# Swaps in a minibinder against a Mailhella acetyltransferase

The target is ribosomal protein S18-alanine N-acetyltransferase from Mailhella.

Target sequence: MEEIRPLELEDMPETAALEKRCFSSSWTVQQFVEAWRQDWFAGYGLFREGRLLGYITLCVLAGELEVLNIALSPEERGRGLSFPLMAHALRDTQEGGHRRAKGLPPEGWETAFLEVRVGNRPARALYARLGFQESGRRRHYYADGEDALIMTLDATGFRLSLAGEKKA

Starting minibinder: MKDVDELVEELAAFMEKRFPGAGEKVKEVFEEAVEKMKKKGFTPEEIIRAIFRGFRLMFRLLGRHGRSIESAIEILKEFFEEI

The two are predicted to dock like this:
Amino acid sequence: MEEIRPLELEDMPETAALEKRCFSSSWTVQQFVEAWRQDWFAGYGLFREGRLLGYITLCVLAGELEVLNIALSPEERGRGLSFPLMAHALRDTQEGGHRRAKGLPPEGWETAFLEVRVGNRPARALYARLGFQESGRRRHYYADGEDALIMTLDATGFRLSLAGEKKA
Amino acid sequence: MKDVDELVEELAAFMEKRFPGAGEKVKEVFEEAVEKMKKKGFTPEEIIRAIFRGFRLMFRLLGRHGRSIESAIEILKEFFEEI
């Protein structure tokens, strides 16, 4: 059975190992630990029988959330797992769950942000399904000259998207 | 509510630990931006939000996008000029 939950300190070695498999530039275990200790950092893992299959990291402060990174193990890609992982993280951070896991007072978000390569159609489709809308563009943002699309989601739009998804 | 100066110190210190050599440069840009925004009448909350947005931008540029510190700092300066 798959489980989505906040990442904990003991998960950081496995998280770093997975990130190293997914990206050429990756955080060390110590860097994940240091981020986890920050009030504004949140991380969620997708687990199957205790094994980490994917994760999402986010920043939440001053009413704003930004997705820092989302990754699935190569073996699990293309199975629709990014949507429930990201939806869970957005919902739980809205309710202050990332702070509660650290013993902090709850604090949610009013607006979520992310950036994505304009040519990354699968990621853009995922974000649109979650209720994100295009709100800006940064020209020549990536090293190869590609533009970044800025997408935003307000708290009301997210709750409406979740209601639609749960209808079935 | 976080104090603006305290947030700048915390974010710069975190940046330095993750990307050695970046913290002081980021702090200088943040301090300059804070002063400009104060003169323009931005509230402390608006300043905190803008600084945190700049922090997130730097974090992505130095991390996943793999930019040099110098290149990322130029983009960060440009970001604050748009405000």

All structures and binding outcomes described here are computed predictions rather than measurements.

## R53M + E82A

R53M + E82A is computed to be strongly unfavorable, and the mutant cannot be placed reliably on the target. In the parent sequence, R53 of helix 3 forms a salt bridge with target E64, while E82 of helix 4 makes no lasting contact. Losing the charge pair is the likelier cause, although the swaps are not separated.

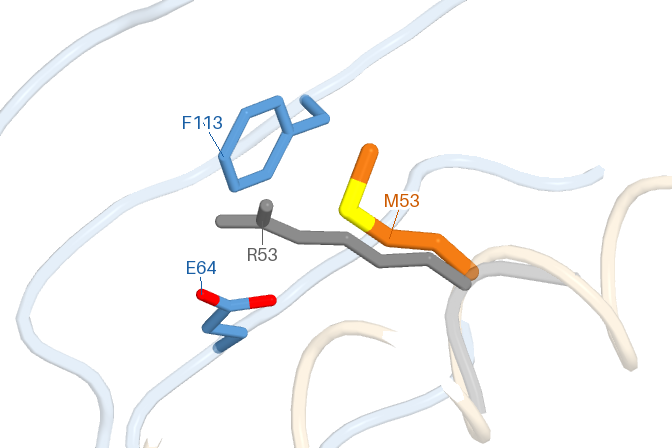
R53M beside target E64 and F113, with the old side chain gray, the new one orange and target residues blue. In every panel, a dashed line is a polar contact in that particular model; the text follows the consensus of the predictions, so the two can differ.

## R56Y

R56Y gives a poorer predicted binder, with no dependable bound arrangement. From helix 3, the arginine bridges target E64 and E66. A neutral, less flexible tyrosine presumably cannot satisfy both carboxylates.

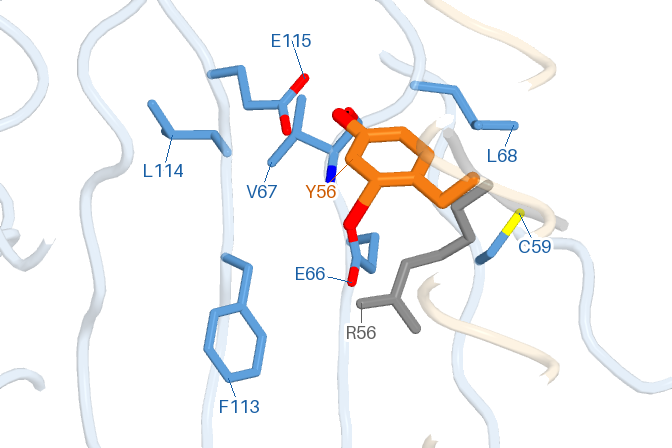
R56Y with target residues including C59, E66 and L68.

## R49Y

With R49Y, predicted binding is much poorer and the complex is uncertain. R49, also in helix 3, hydrogen-bonds to the backbone of target A62 and lies against E64. A long, positive hydrogen-bond donor may suit this acidic edge better than a ring.

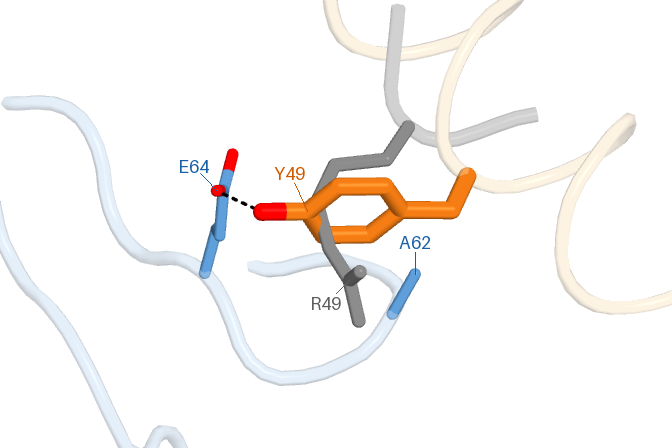
R49Y near target A62 and E64.

## L7F + G66I

L7F + G66I is computed to be favorable and becomes the parent sequence. In helix 1, F7 keeps the leucine's contact with target L61. In the loop after helix 3, I66 reaches target Y141, which binder H65 relinquishes, and binder R60 adds contact with target E66. Either larger hydrophobic side chain could contribute by burying more surface.

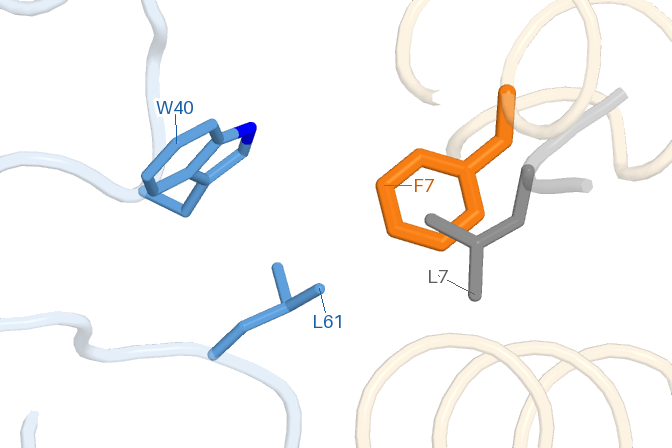
L7F with target W40 and L61.

## F59K + I66V

F59K + I66V is a far poorer predicted binder, and its position on the target is unresolved. F59 of helix 3 normally rests against target W27 and L68, and I66 against Y141. A charge in that nonpolar patch is probably costly, though the shorter valine may share the blame.

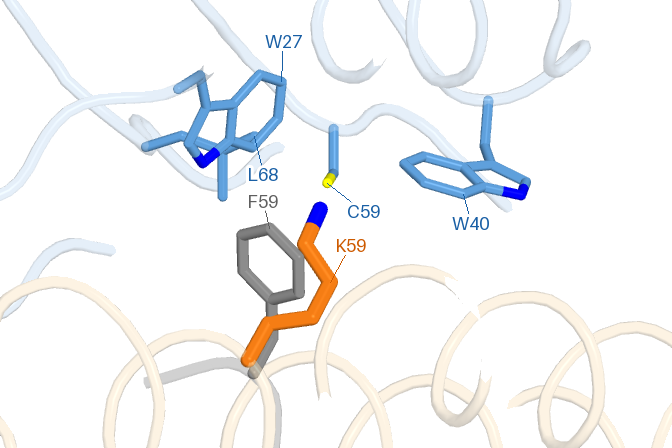
F59K among target W27, W40, C59 and L68.

## R18M

R18M is a better predicted binder and is carried forward. At this helix 1 position, arginine contacts only target W27. Methionine contacts both W27 and Q31, with a backbone hydrogen bond to the latter, and binder F59 gains target W40. A flexible, uncharged chain appears to settle better beside the tryptophan.

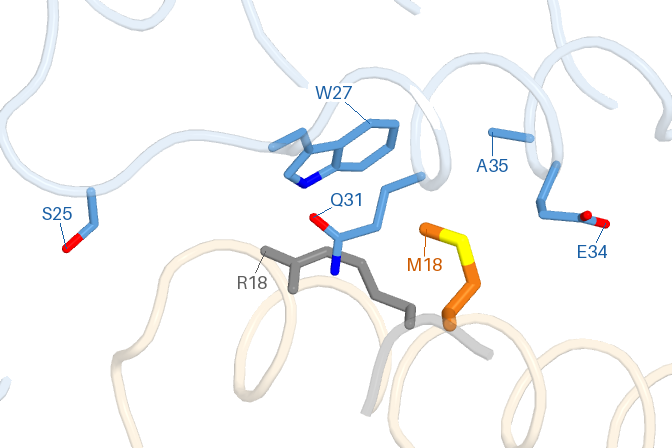
R18M with target residues including W27, Q31 and E34.

## F59R + R60H

The pair F59R + R60H is computed to be highly unfavorable. R59 gains a salt bridge to target E66, but of the phenylalanine's partners W27, W40, C59 and L68, it keeps only L68. H60 touches target Y141 and lacks the arginine's bridges to E66 and E115. Both losses may count, and the first echoes the lysine mutant in suggesting that position 59 should stay nonpolar.

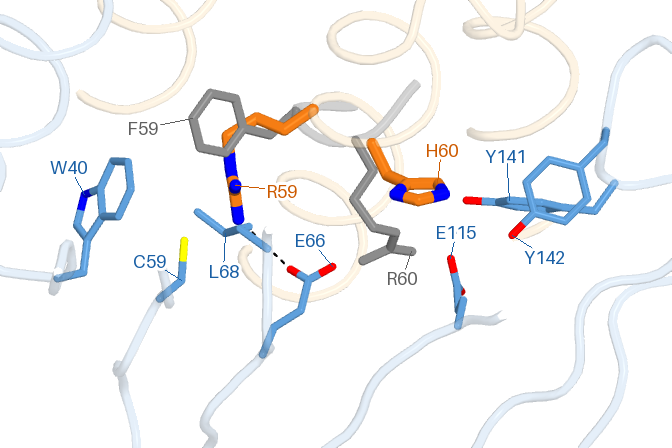
F59R + R60H with target residues including W40, E66, L68, E115 and Y141.

## F52N

For F52N, the computed effect is unfavorable. The helix 3 phenylalanine spans target W40, C59 and L61. Asparagine stays against L61 and hydrogen-bonds to its backbone and to E64, but leaves the other two residues. The new polar bonds apparently do not repay the lost hydrophobic burial.

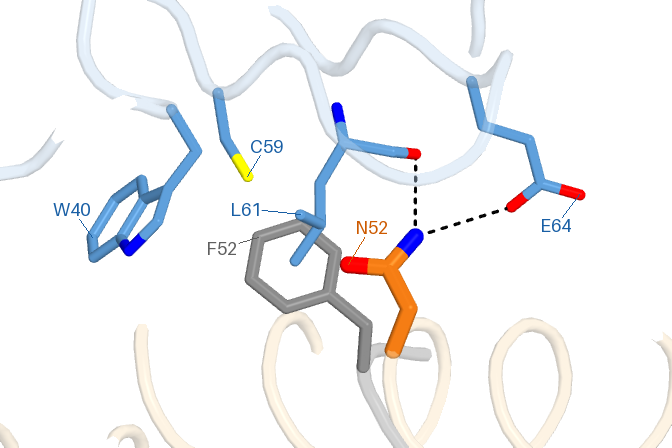
F52N with target W40, C59, L61 and E64.

## L61K + R67Y

L61K + R67Y leaves predicted binding about the same and is not retained. Binder K61, in helix 3, preserves contact with target Y141 and adds a hydrogen bond to its backbone. In the loop, Y67 keeps the arginine's bond to the Y141 backbone but not to H140. Binder F59 and I66 lose target W40 and Y141, respectively, so gains and losses may cancel.

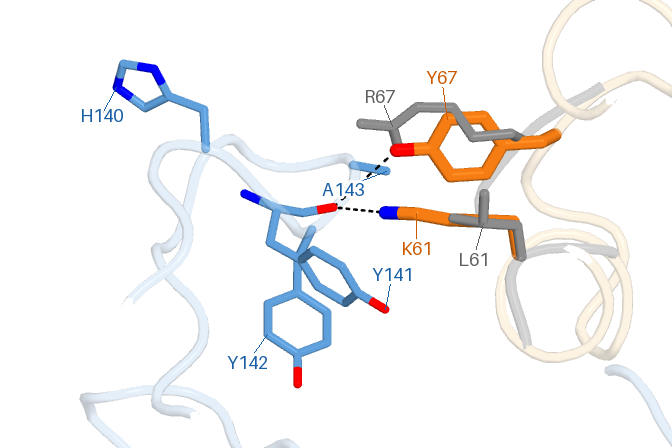
L61K + R67Y along target H140, Y141, Y142 and A143.

## G63S

G63S is computed to be favorable and joins the parent sequence. The glycine, late in helix 3, meets target W27 through a backbone hydrogen bond, whereas serine lies against the tryptophan. Its small side chain plausibly fills a gap, and may also steady the helix.

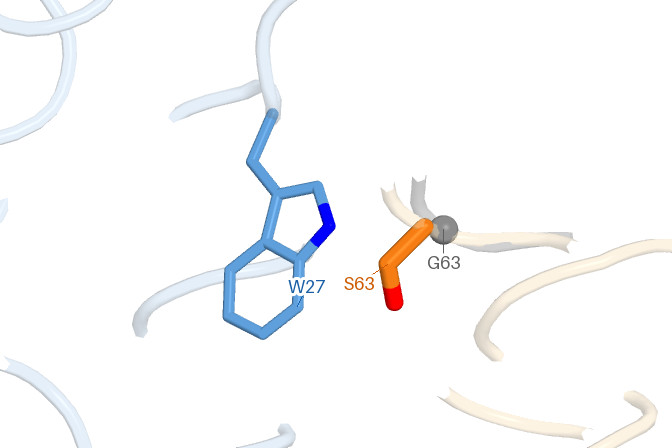
G63S beside target W27.

## F14Y

F14Y makes a poorer predicted binder. Either ring at this helix 1 position touches target E34, A35, Q38 and W40, so the local contacts do not explain the decline. The hydroxyl may shift the fit, since binder F59 loses target C59 and binder H65 loses its hydrogen bond to target S25.

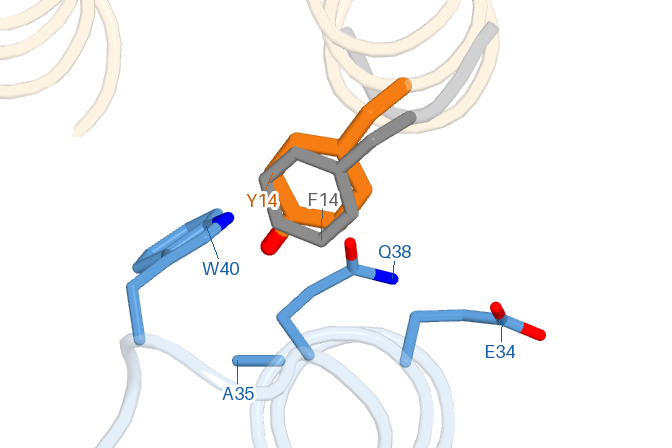
F14Y among target E34, A35, Q38 and W40.

## F7I + F19L

The computed effect of F7I + F19L is strongly unfavorable. I7 no longer holds target L61, and loop residue 19 loses a marginal contact with target Q31. Binder F52 also parts from target W40 and C59. Since leucine and phenylalanine both reach L61 from position 7, isoleucine's branching may be unsuitable, although F19L could also disturb the binder's fold.

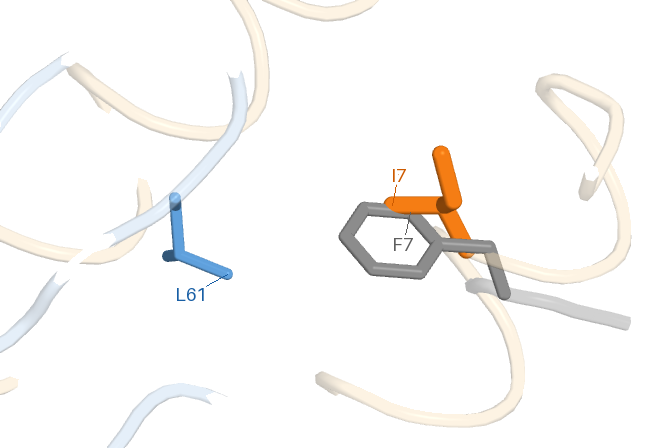
F7I near target L61.

## R56Y in the updated parent sequence

In this background, R56Y is a much poorer predicted binder. Tyrosine lies against target E66 and L68 and hydrogen-bonds to the V67 backbone, but the salt bridges to E64 and E66 disappear, along with contact to C59. Two unfavorable results for the isolated swap argue that this site needs the positive charge.

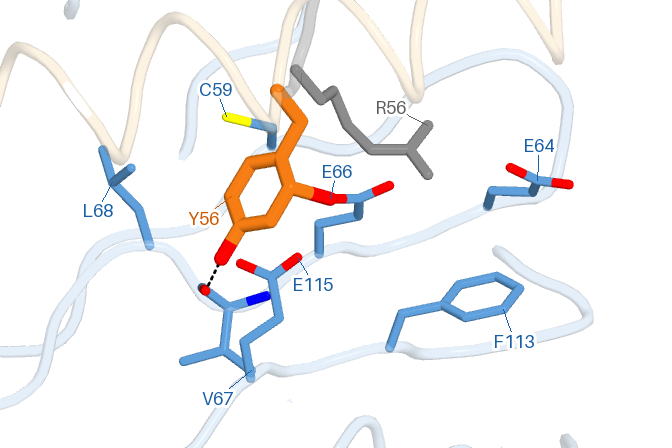
R56Y with target residues including E64, E66, V67 and L68.

## F14L + R49E + L57E

Together, F14L + R49E + L57E are computed to be very unfavorable. L14 retains target Q38 and W40 but loses E34 and A35. E49 abandons target A62 and E64, possibly repelled by the latter. E57, in helix 3, turns a glancing contact with target R138 into a salt bridge, which apparently cannot compensate. The individual costs remain unknown.

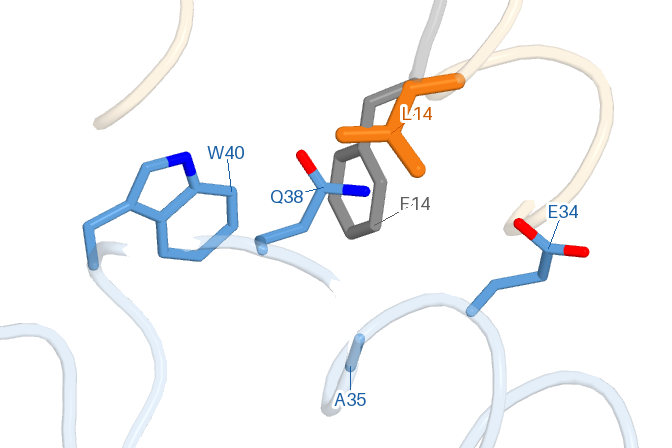
F14L with target E34, A35, Q38 and W40.

## K2R + R60Q

K2R + R60Q yields a better predicted binder and is adopted. Near the binder's N terminus, R2 forms a salt bridge with target D39 that lysine does not sustain. Q60 gives up bridges to target E66 and E115, but hydrogen-bonds to E115, contacts L68 and removes a positive charge close to target R138. The gain could come from the new bridge, the relieved repulsion or both.

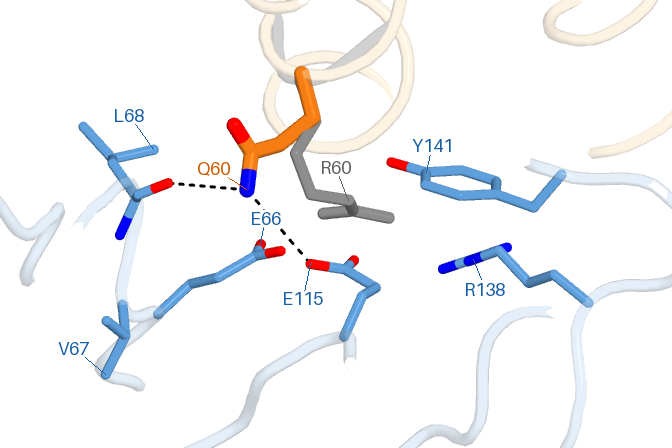
R60Q with target residues including E66, L68, E115 and R138.

## R67A

R67A is computed to be roughly neutral, and the parent sequence stands. Alanine loses the arginine's hydrogen bonds to the backbone of target H140 and Y141. As the earlier tyrosine mutant also suggests, these loop contacts seem to contribute little, perhaps because water can replace them.

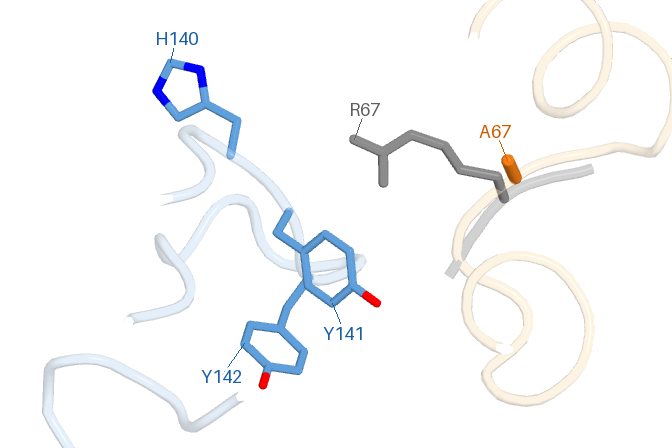
R67A beside target H140, Y141 and Y142.

## F59L + R64K + H65G

F59L + R64K + H65G is computed to be favorable and becomes the parent sequence. L59 keeps target W27, W40 and L68 but releases C59, which binder R56 now contacts. K64, at the end of helix 3, preserves a hydrogen bond to the target L68 backbone. G65 only grazes target S25, losing the histidine's hydrogen bond, while binder Q60 gains one to target E66. Smaller side chains may allow a closer fit, but no single swap can be credited.

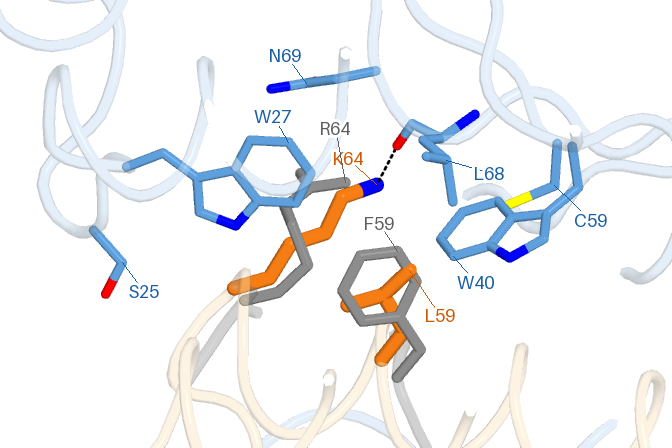
F59L and R64K with target residues including W27, W40, C59 and L68.

## K17F

K17F produces little change in predicted binding and is not kept. The helix 1 lysine forms a salt bridge with target E34, whereas phenylalanine lies against E34 and Q30. Added surface contact may roughly offset the lost charge pair.

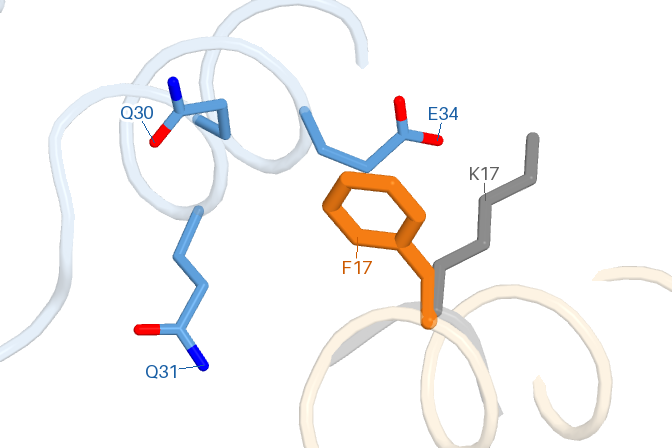
K17F near target Q30, Q31 and E34.

## The resulting design

The best design overall carries K2R + L7F + R18M + F59L + R60Q + G63S + R64K + H65G + G66I. It is a far better predicted binder than the starting sequence, and its interface is modelled with confidence.

Final sequence: MRDVDEFVEELAAFMEKMFPGAGEKVKEVFEEAVEKMKKKGFTPEEIIRAIFRGFRLMLQLLSKGIRSIESAIEILKEFFEEI

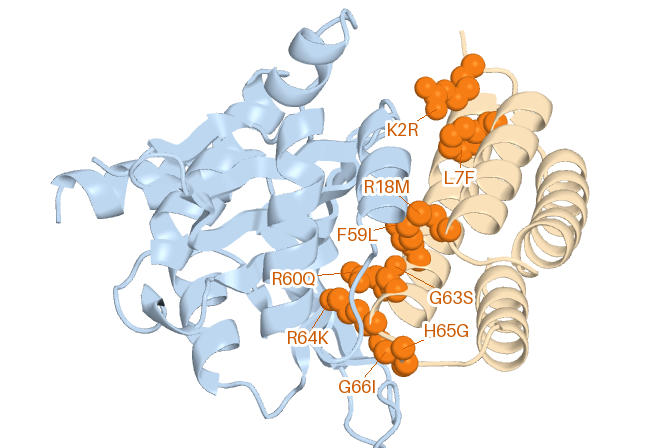
The final complex, with the target pale blue, the binder pale orange and side chains that differ from the start as orange spheres.

## What the target wants from a binder

The predictions favor hydrophobic cover over target W27, W40, C59, L61 and L68. Binder F7, F14, F52, F55 and L59 supply it, while M18 and a small serine at 63 fit against W27. Phenylalanine is preferred to tyrosine at 14 and to asparagine at 52. Mutants with a charge at 59 or isoleucine at 7 fare badly, although each carries a second swap.

Along the acidic strand bearing target E64 and E66, the predictions favor arginines at binder 49, 53 and 56, with the clearest evidence for 49 and 56. Tyrosine is to be avoided at both. Nearer target R138, a neutral glutamine at 60 belongs to a favorable pair with R2, which reaches target D39.

Binder L61 and I66 cover target Y141, while positions 17 and 67 appear tolerant. Across these mutants, new polar bonds are not predicted to make up for losing the central hydrophobic contacts or the salt bridges of R56.